Our target is a bacterial DUF5615 domain-containing protein, or possibly one domain of it: MLLDEDSQAKYLVNLLQAAGHDVVTVNLVGLMNRPDSVVLDYARQDQRVLLTRNCDDFHELHQTNPIHSGILAVYQNSDVAKNMSYQLIVKAIANLEAAEYKLNNQFVILNQWNY

Our starting binder is an antibody Fv, numbered sequentially along each chain: VH: DVQLQESGPSLVKPSQTLSLTCSVTGDSISDGAWSWIRKFPGNRLEYMGYVFGKGSASYNPSLKSRISITRDTSKNQYYLDLNSVTTEDTATYYCANFNLAYWGQGTLVTVSA VL: DIVLTQSPATLSVTPGNSVSLSCRASQSIGKVLHWYQQKSHESPRLLIKYASILESGIPSRFRGRGRGTRFRLSINSVETEDFGMYFCQQPNEFPYTFGGGTKLEIK

A model of the two together, with the target as the first chain:
Amino acid sequence: MLLDEDSQAKYLVNLLQAAGHDVVTVNLVGLMNRPDSVVLDYARQDQRVLLTRNCDDFHELHQTNPIHSGILAVYQNSDVAKNMSYQLIVKAIANLEAAEYKLNNQFVILNQWNY
Amino acid sequence: DVQLQESGPSLVKPSQTLSLTCSVTGDSISDGAWSWIRKFPGNRLEYMGYVFGKGSASYNPSLKSRISITRDTSKNQYYLDLNSVTTEDTATYYCANFNLAYWGQGTLVTVSA
Amino acid sequence: DIVLTQSPATLSVTPGNSVSLSCRASQSIGKVLHWYQQKSHESPRLLIKYASILESGIPSRFRGRGRGTRFRLSINSVETEDFGMYFCQQPNEFPYTFGGGTKLEIK
């Protein structure tokens, strides 16, 4: 799993790792401040699911070239109190796995998987 | 409580553009994604597409370049435009949120000369 | 596109009896299948999500099961309010698709 610049909070990384995920961040791989297309291309080459809060930009990249290992998009709410907590992000990913959802070539609005 | 309501003409002539509005209350359309679905005579449902609150959209390939889904966050509305309609586009049109848990009441659009 | 085939097309039942509706997917979709009810002049209503999870406010007489390509919706002790159309829907792969529906009607 690759976390983009807006998704790489240390606490979230720790929660994902404790849940058993192999986590890499854009800071760790030297991609800070690079274009979103470069970040997605890195995820493609390393066969990683990308976690992002930059939903519209990555959705447009997905529309241009849908071949990748999966994009998990977390939408931020205009009311900050309604934003997904880091624990809810981990829960939503677990729900995806329990449903046997195939992430390859999919753009997923992760907020919809919080059940 | 999220509520959605479709509005627009009930009759459209062939070759014209079908244009519908979905008005949303109880949530901001700037958050998440918002859908259009239609139900043909004979109870066949078709998922038409969706738009993100910031404007990015995906469309059913069956509708290709004929469809456009847009939004106006200041009015909390999103829109369907379907170009070059034929009588085969006669259907009840629904707006709904992305996970299809909240639906509008539906509006029948008849395409007839 | 993933084709969902529902059977039977029509099912006649006396209230109090139990029924089971089928949905078959043209390829494996794991558990990523939803069930909707639509009564005359109403919008579709979500009943079951992810094959087996009951939506909040839906009576426990509704039950979903299945995975892969074969799915069923069961209604124990059908009530008069249950008559109408039932659709399965897959949000697994875009474009998302619906089954052709099963009409549940009074016998």

The site has two sides. The heavy chain faces the target's helical Asp56, His59 and Gln63, strand residues Phe107 and Ile109, the loop around Ser78, and Gln112. The light chain faces Ala99 to Lys102, Trp113 and Tyr115. Every structure and binding effect here is predicted by computation, and none is measured. Each trial starts from the best design so far, the incumbent, and is compared with it.

We begin with heavy-chain Asn99 to Tyr together with light-chain Val32 to Asn. Predicted binding is reduced. Asn99 rests against the target's Gln112, while Val32 nestles among its Ala99, Tyr101 and Trp113. A polar amide may suit that greasy patch poorly, or tyrosine may be too bulky, but the variant cannot be placed confidently, and we cannot separate the swaps.

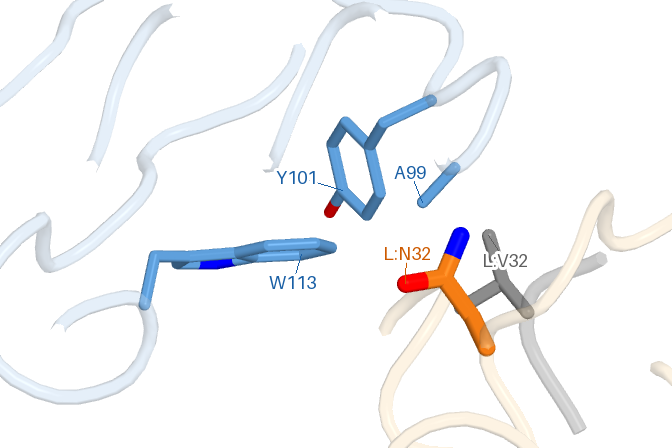
Light-chain Val32 to Asn, with the old side chain gray, the new one orange, and the target's Ala99, Tyr101 and Trp113 blue. Only one of the repeated predictions is pictured each time, with dashes for its possible hydrogen bonds; the text goes by what most predictions agree on, which may be fewer bonds.

If we introduce heavy-chain Ser56 to Gly, the prediction is looser binding. This CDR-H2 serine lies against the target's His59 and hydrogen bonds to it, while its backbone bonds to the target's Asp56. We have no reliable pose for glycine, but losing the hydroxyl and loosening the loop could both be costly.

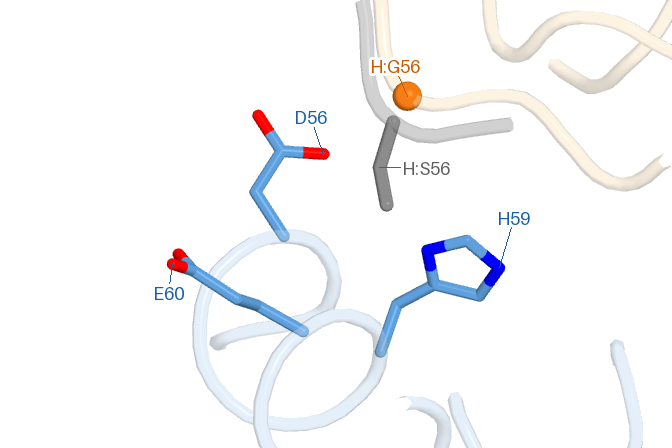
Heavy-chain Ser56 to Gly, beside the target's Asp56, His59 and Glu60.

With heavy-chain Ser56 to Lys, the binder is expected to bind far less tightly. The target's acidic Asp56 and Glu60 are nearby, yet no dependable pose emerges. Perhaps a long, charged side chain cannot fit where serine tucks against His59.

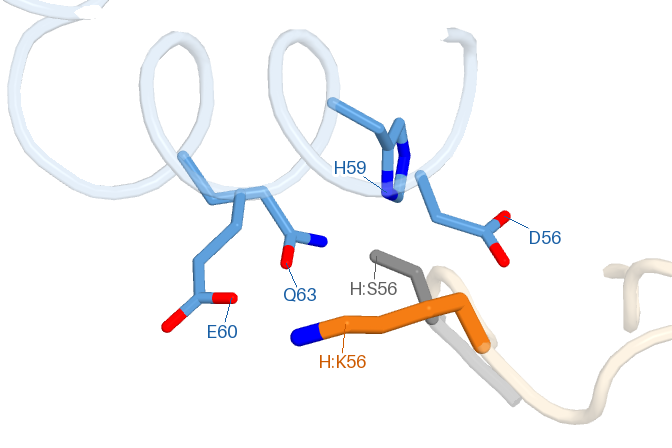
Heavy-chain Ser56 to Lys, near the target's Asp56, His59, Glu60 and Gln63.

After light-chain Pro91 to Tyr, modelled binding is reduced. This CDR-L3 proline only grazes the target's Tyr101, and the variant's placement is uncertain, so contacts explain little. Proline may be holding the loop in shape.

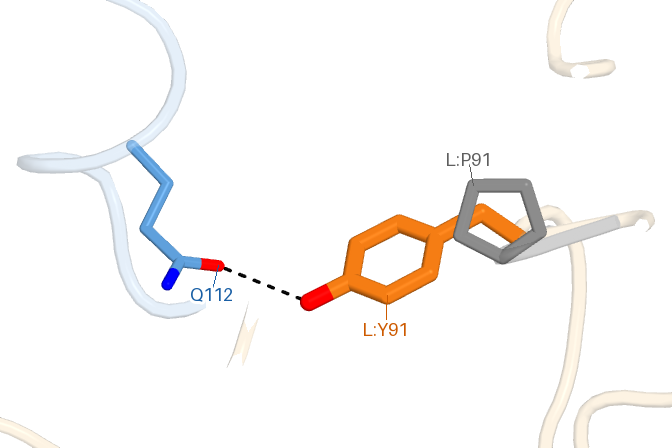
Light-chain Pro91 to Tyr, with the target's Gln112.

If we introduce heavy-chain Ser30 to Asp along with heavy-chain Phe52 to Val, we expect roughly steady binding. Position 30 goes from brushing the target's Tyr75 to brushing its Asn77. Phe52 presses on the target's His59, Tyr75, Phe107 and Ile109, and valine keeps only Tyr75 and Ile109. Heavy-chain Asp31 also loses its hydrogen bonds to the target's Ser78, and heavy-chain Asn99 leaves Gln112. Why these losses cost so little is unclear, and the incumbent stays.

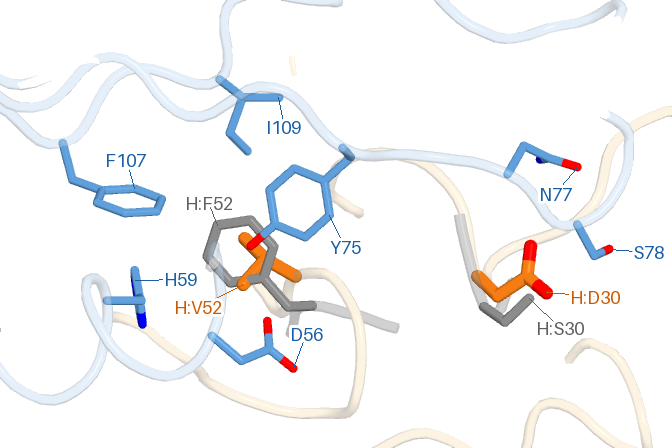
Heavy-chain Phe52 to Val and Ser30 to Asp, with target residues including His59, Tyr75, Asn77, Phe107 and Ile109.

With light-chain Tyr96 to Ser, the binder is expected to bind less tightly. This CDR-L3 tyrosine has no lasting contact with the target, and the variant has no trustworthy pose. Residues here often pack between the antibody's chains, so the ring may support the binding surface from behind.

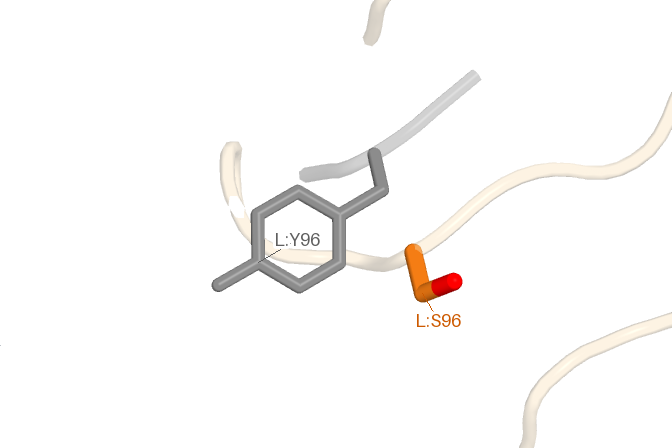
Light-chain Tyr96 to Ser, with no target residue close enough to draw.

For heavy-chain Ser56 to Asn, predicted binding is reduced. Asparagine can form hydrogen bonds, but we get no credible pose to show it replacing serine's bond to the target's His59. Taken with glycine and lysine, this suggests that the position needs both small size and a hydroxyl.

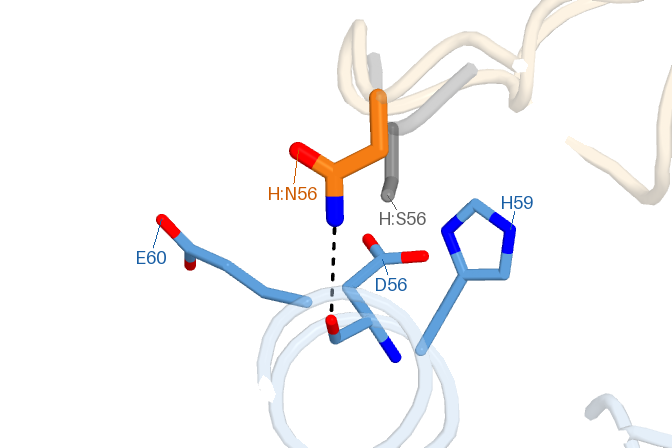
Heavy-chain Ser56 to Asn, next to the target's Asp56, His59 and Glu60.

If we introduce heavy-chain Phe98 to Asn, the prediction is tighter binding. In CDR-H3, phenylalanine leans on the target's Ile109 and Gln112. Asparagine gives up Ile109, stays against Gln112 and adds a hydrogen bond to it. An amide is plausibly a better partner for glutamine than a nonpolar ring is. This becomes the incumbent.

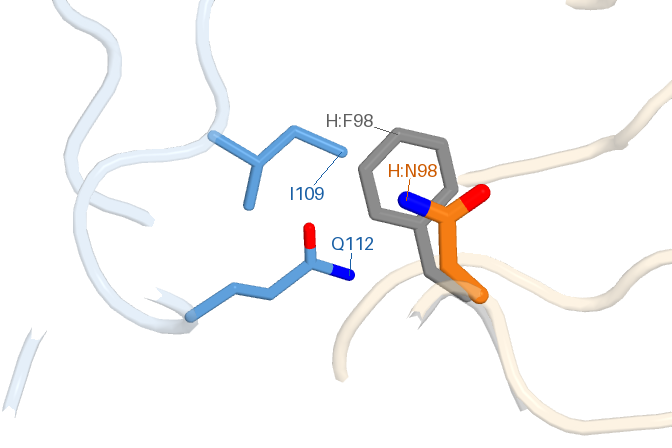
Heavy-chain Phe98 to Asn, with the target's Ile109 and Gln112.

With light-chain Phe94 to Arg, the binder is expected to bind about as tightly. Phenylalanine skims the target's Gln106, whereas arginine hydrogen bonds to the backbone of its Phe107. The cost of pinning down and desolvating a flexible side chain may cancel that gain. We keep phenylalanine.

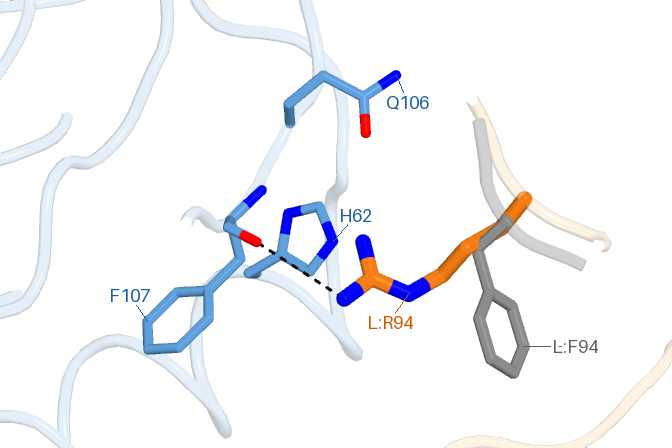
Light-chain Phe94 to Arg, near the target's His62, Gln106 and Phe107.

After light-chain Asn92 to Ser, computed binding is improved. Both residues use their backbone to hydrogen bond to the target's Tyr101, so the contacts do not explain the gain. The smaller side chain may simply sit more comfortably in CDR-L3. We carry it forward.

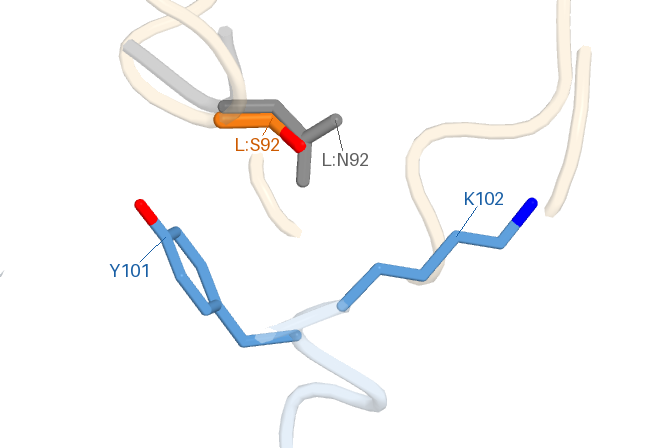
Light-chain Asn92 to Ser, beside the target's Tyr101 and Lys102.

If we introduce heavy-chain Ser58 to Ala with light-chain Glu93 to Gln, we expect tighter binding. Ser58 hydrogen bonds to the target's His59 and Gln63, which alanine hardly reaches. Position 93 brushes the target's Gln106 before and after. Meanwhile, heavy-chain Ser56 gains a hydrogen bond to the target's Glu60, and heavy-chain Phe52 slips off Tyr75. CDR-H2 may settle better, or shedding a negative charge may help, but neither swap can be credited alone. Both join the incumbent.

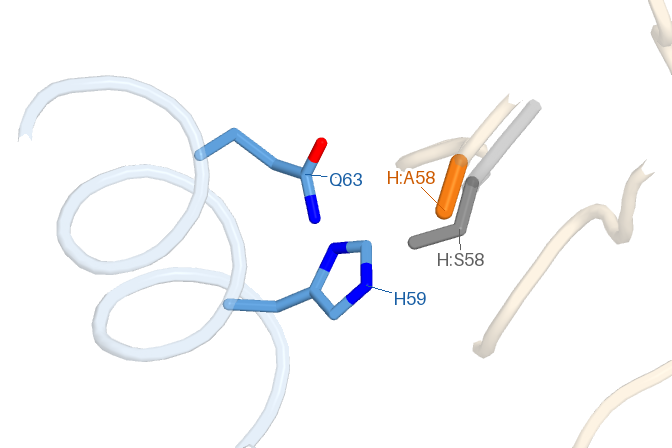
Heavy-chain Ser58 to Ala, with the target's His59 and Gln63.

With heavy-chain Asp31 to Asn and light-chain Ser28 to Gln, the binder is expected to bind about as tightly. Asp31, in CDR-H1, lies against the target's Tyr75, Asn77 and Ser78, bonding to the serine's side chain and backbone. Asparagine keeps those bonds and adds one to Asn77, though it no longer packs against Ser78. Position 28 stays at the fringe of the target's Lys102. Hydrogen bonding may matter more than charge at 31. Neither swap is kept.

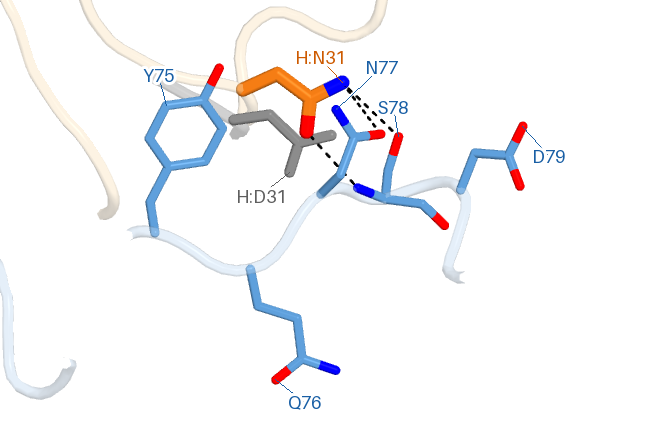
Heavy-chain Asp31 to Asn, against the target's loop from Tyr75 to Asp79.

For heavy-chain Phe52 to Ile, predicted binding is reduced. Phenylalanine now contacts the target's Cys55, His59, Phe107 and Ile109, and isoleucine misses Cys55. Heavy-chain Asp31 shifts toward the target's Asn77, losing packing and a hydrogen bond at Ser78, while the heavy-chain Gly55 backbone gains a bond to Asp56. The ring may fill this hollow better in the present design. Still, valine was tolerated earlier, with a companion swap and a different incumbent, so we cannot call the ring essential.

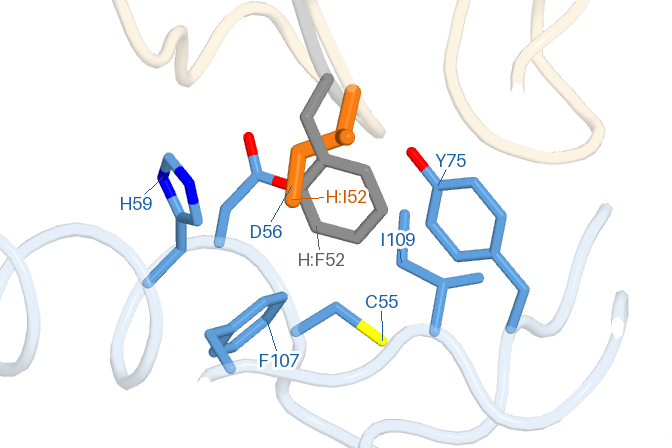
Heavy-chain Phe52 to Ile, among target residues including Cys55, His59, Phe107 and Ile109.

If we introduce light-chain Tyr50 to Val, the prediction is tighter binding. This CDR-L2 tyrosine lies on the target's Trp113 and Tyr115. Valine keeps Tyr115 and trades Trp113 for Ala99, and neighbouring light-chain Lys49 now reaches Tyr115 too. A compact hydrophobic side chain may let the surfaces close up. This is our new incumbent.

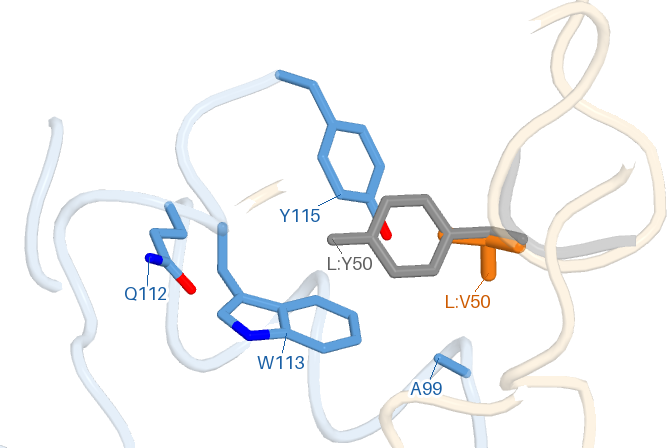
Light-chain Tyr50 to Val, with the target's Ala99, Gln112, Trp113 and Tyr115.

With heavy-chain Ser30 to Thr and heavy-chain Tyr50 to Leu, the binder is expected to bind less tightly. Position 30 stays marginal, moving from the target's Ser78 to its Tyr75. Tyr50 both packs against the target's His59 and hydrogen bonds to it, while leucine scarcely meets it. Heavy-chain Asp31, Phe52 and Asn98 lose packing on Ser78, Cys55 and Gln112 respectively, although hydrogen bonds appear to the target's Asn77 and Asp56. Losing the tyrosine is the likelier cause, but this trial does not isolate it. The incumbent stands.

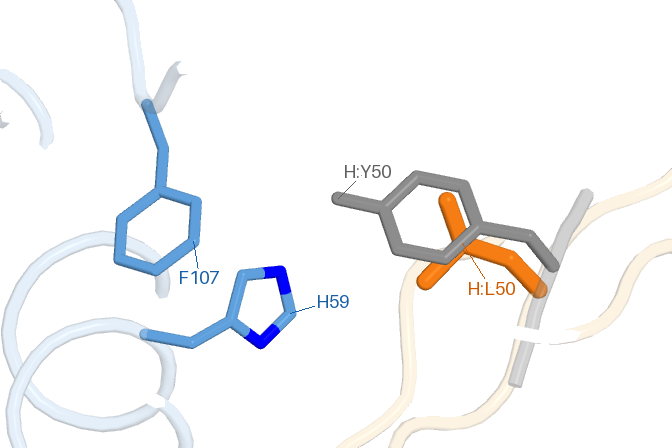
Heavy-chain Tyr50 to Leu, near the target's His59 and Phe107.

The best design overall carries heavy-chain Ser58 to Ala and Phe98 to Asn, with light-chain Tyr50 to Val, Asn92 to Ser and Glu93 to Gln. It has a confidently modelled interface and is predicted to bind far better than the start.

Here is its sequence: VH: DVQLQESGPSLVKPSQTLSLTCSVTGDSISDGAWSWIRKFPGNRLEYMGYVFGKGSAAYNPSLKSRISITRDTSKNQYYLDLNSVTTEDTATYYCANNNLAYWGQGTLVTVSA VL: DIVLTQSPATLSVTPGNSVSLSCRASQSIGKVLHWYQQKSHESPRLLIKVASILESGIPSRFRGRGRGTRFRLSINSVETEDFGMYFCQQPSQFPYTFGGGTKLEIK

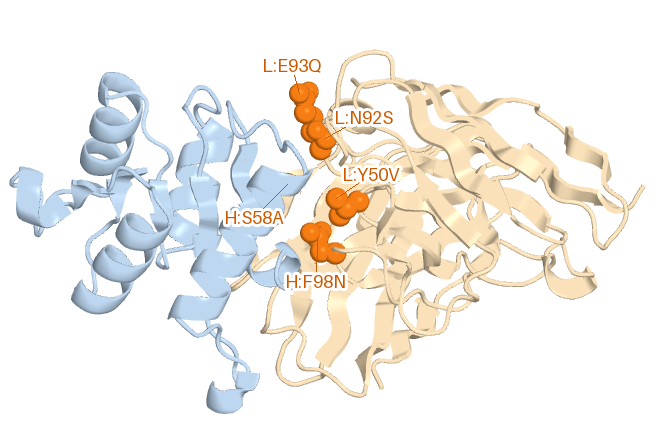
The whole final complex, with the target pale blue, the binder pale orange, and side chains that differ from the start as orange spheres.

So what does this target want? On the heavy chain, the predictions favor Tyr50 and a small, hydroxyl-bearing Ser56 against the target's His59, with Phe52 in the hydrophobic hollow beside Phe107 and Ile109. They favor an amide at 98 for the target's Gln112, and a hydrogen-bonding Asp or Asn at 31 for its Ser78.

On the light chain, they favor compact hydrophobic valines at 32 and 50 against the patch formed by the target's Ala99, Tyr101, Trp113 and Tyr115, and a small serine at 92. Heavy-chain Ala58 and light-chain Gln93 are favored as a pair. Light-chain Arg67 also keeps a salt bridge to the target's Glu100, and the light-chain Lys31 backbone bonds to its Ala99, though no trial tests either.

The predictions argue against glycine or larger residues at heavy-chain 56, lysine above all, and against replacing light-chain Pro91 with tyrosine or Tyr96 with serine, however little those residues touch the target. And an extra hydrogen bond does not by itself mean tighter predicted binding.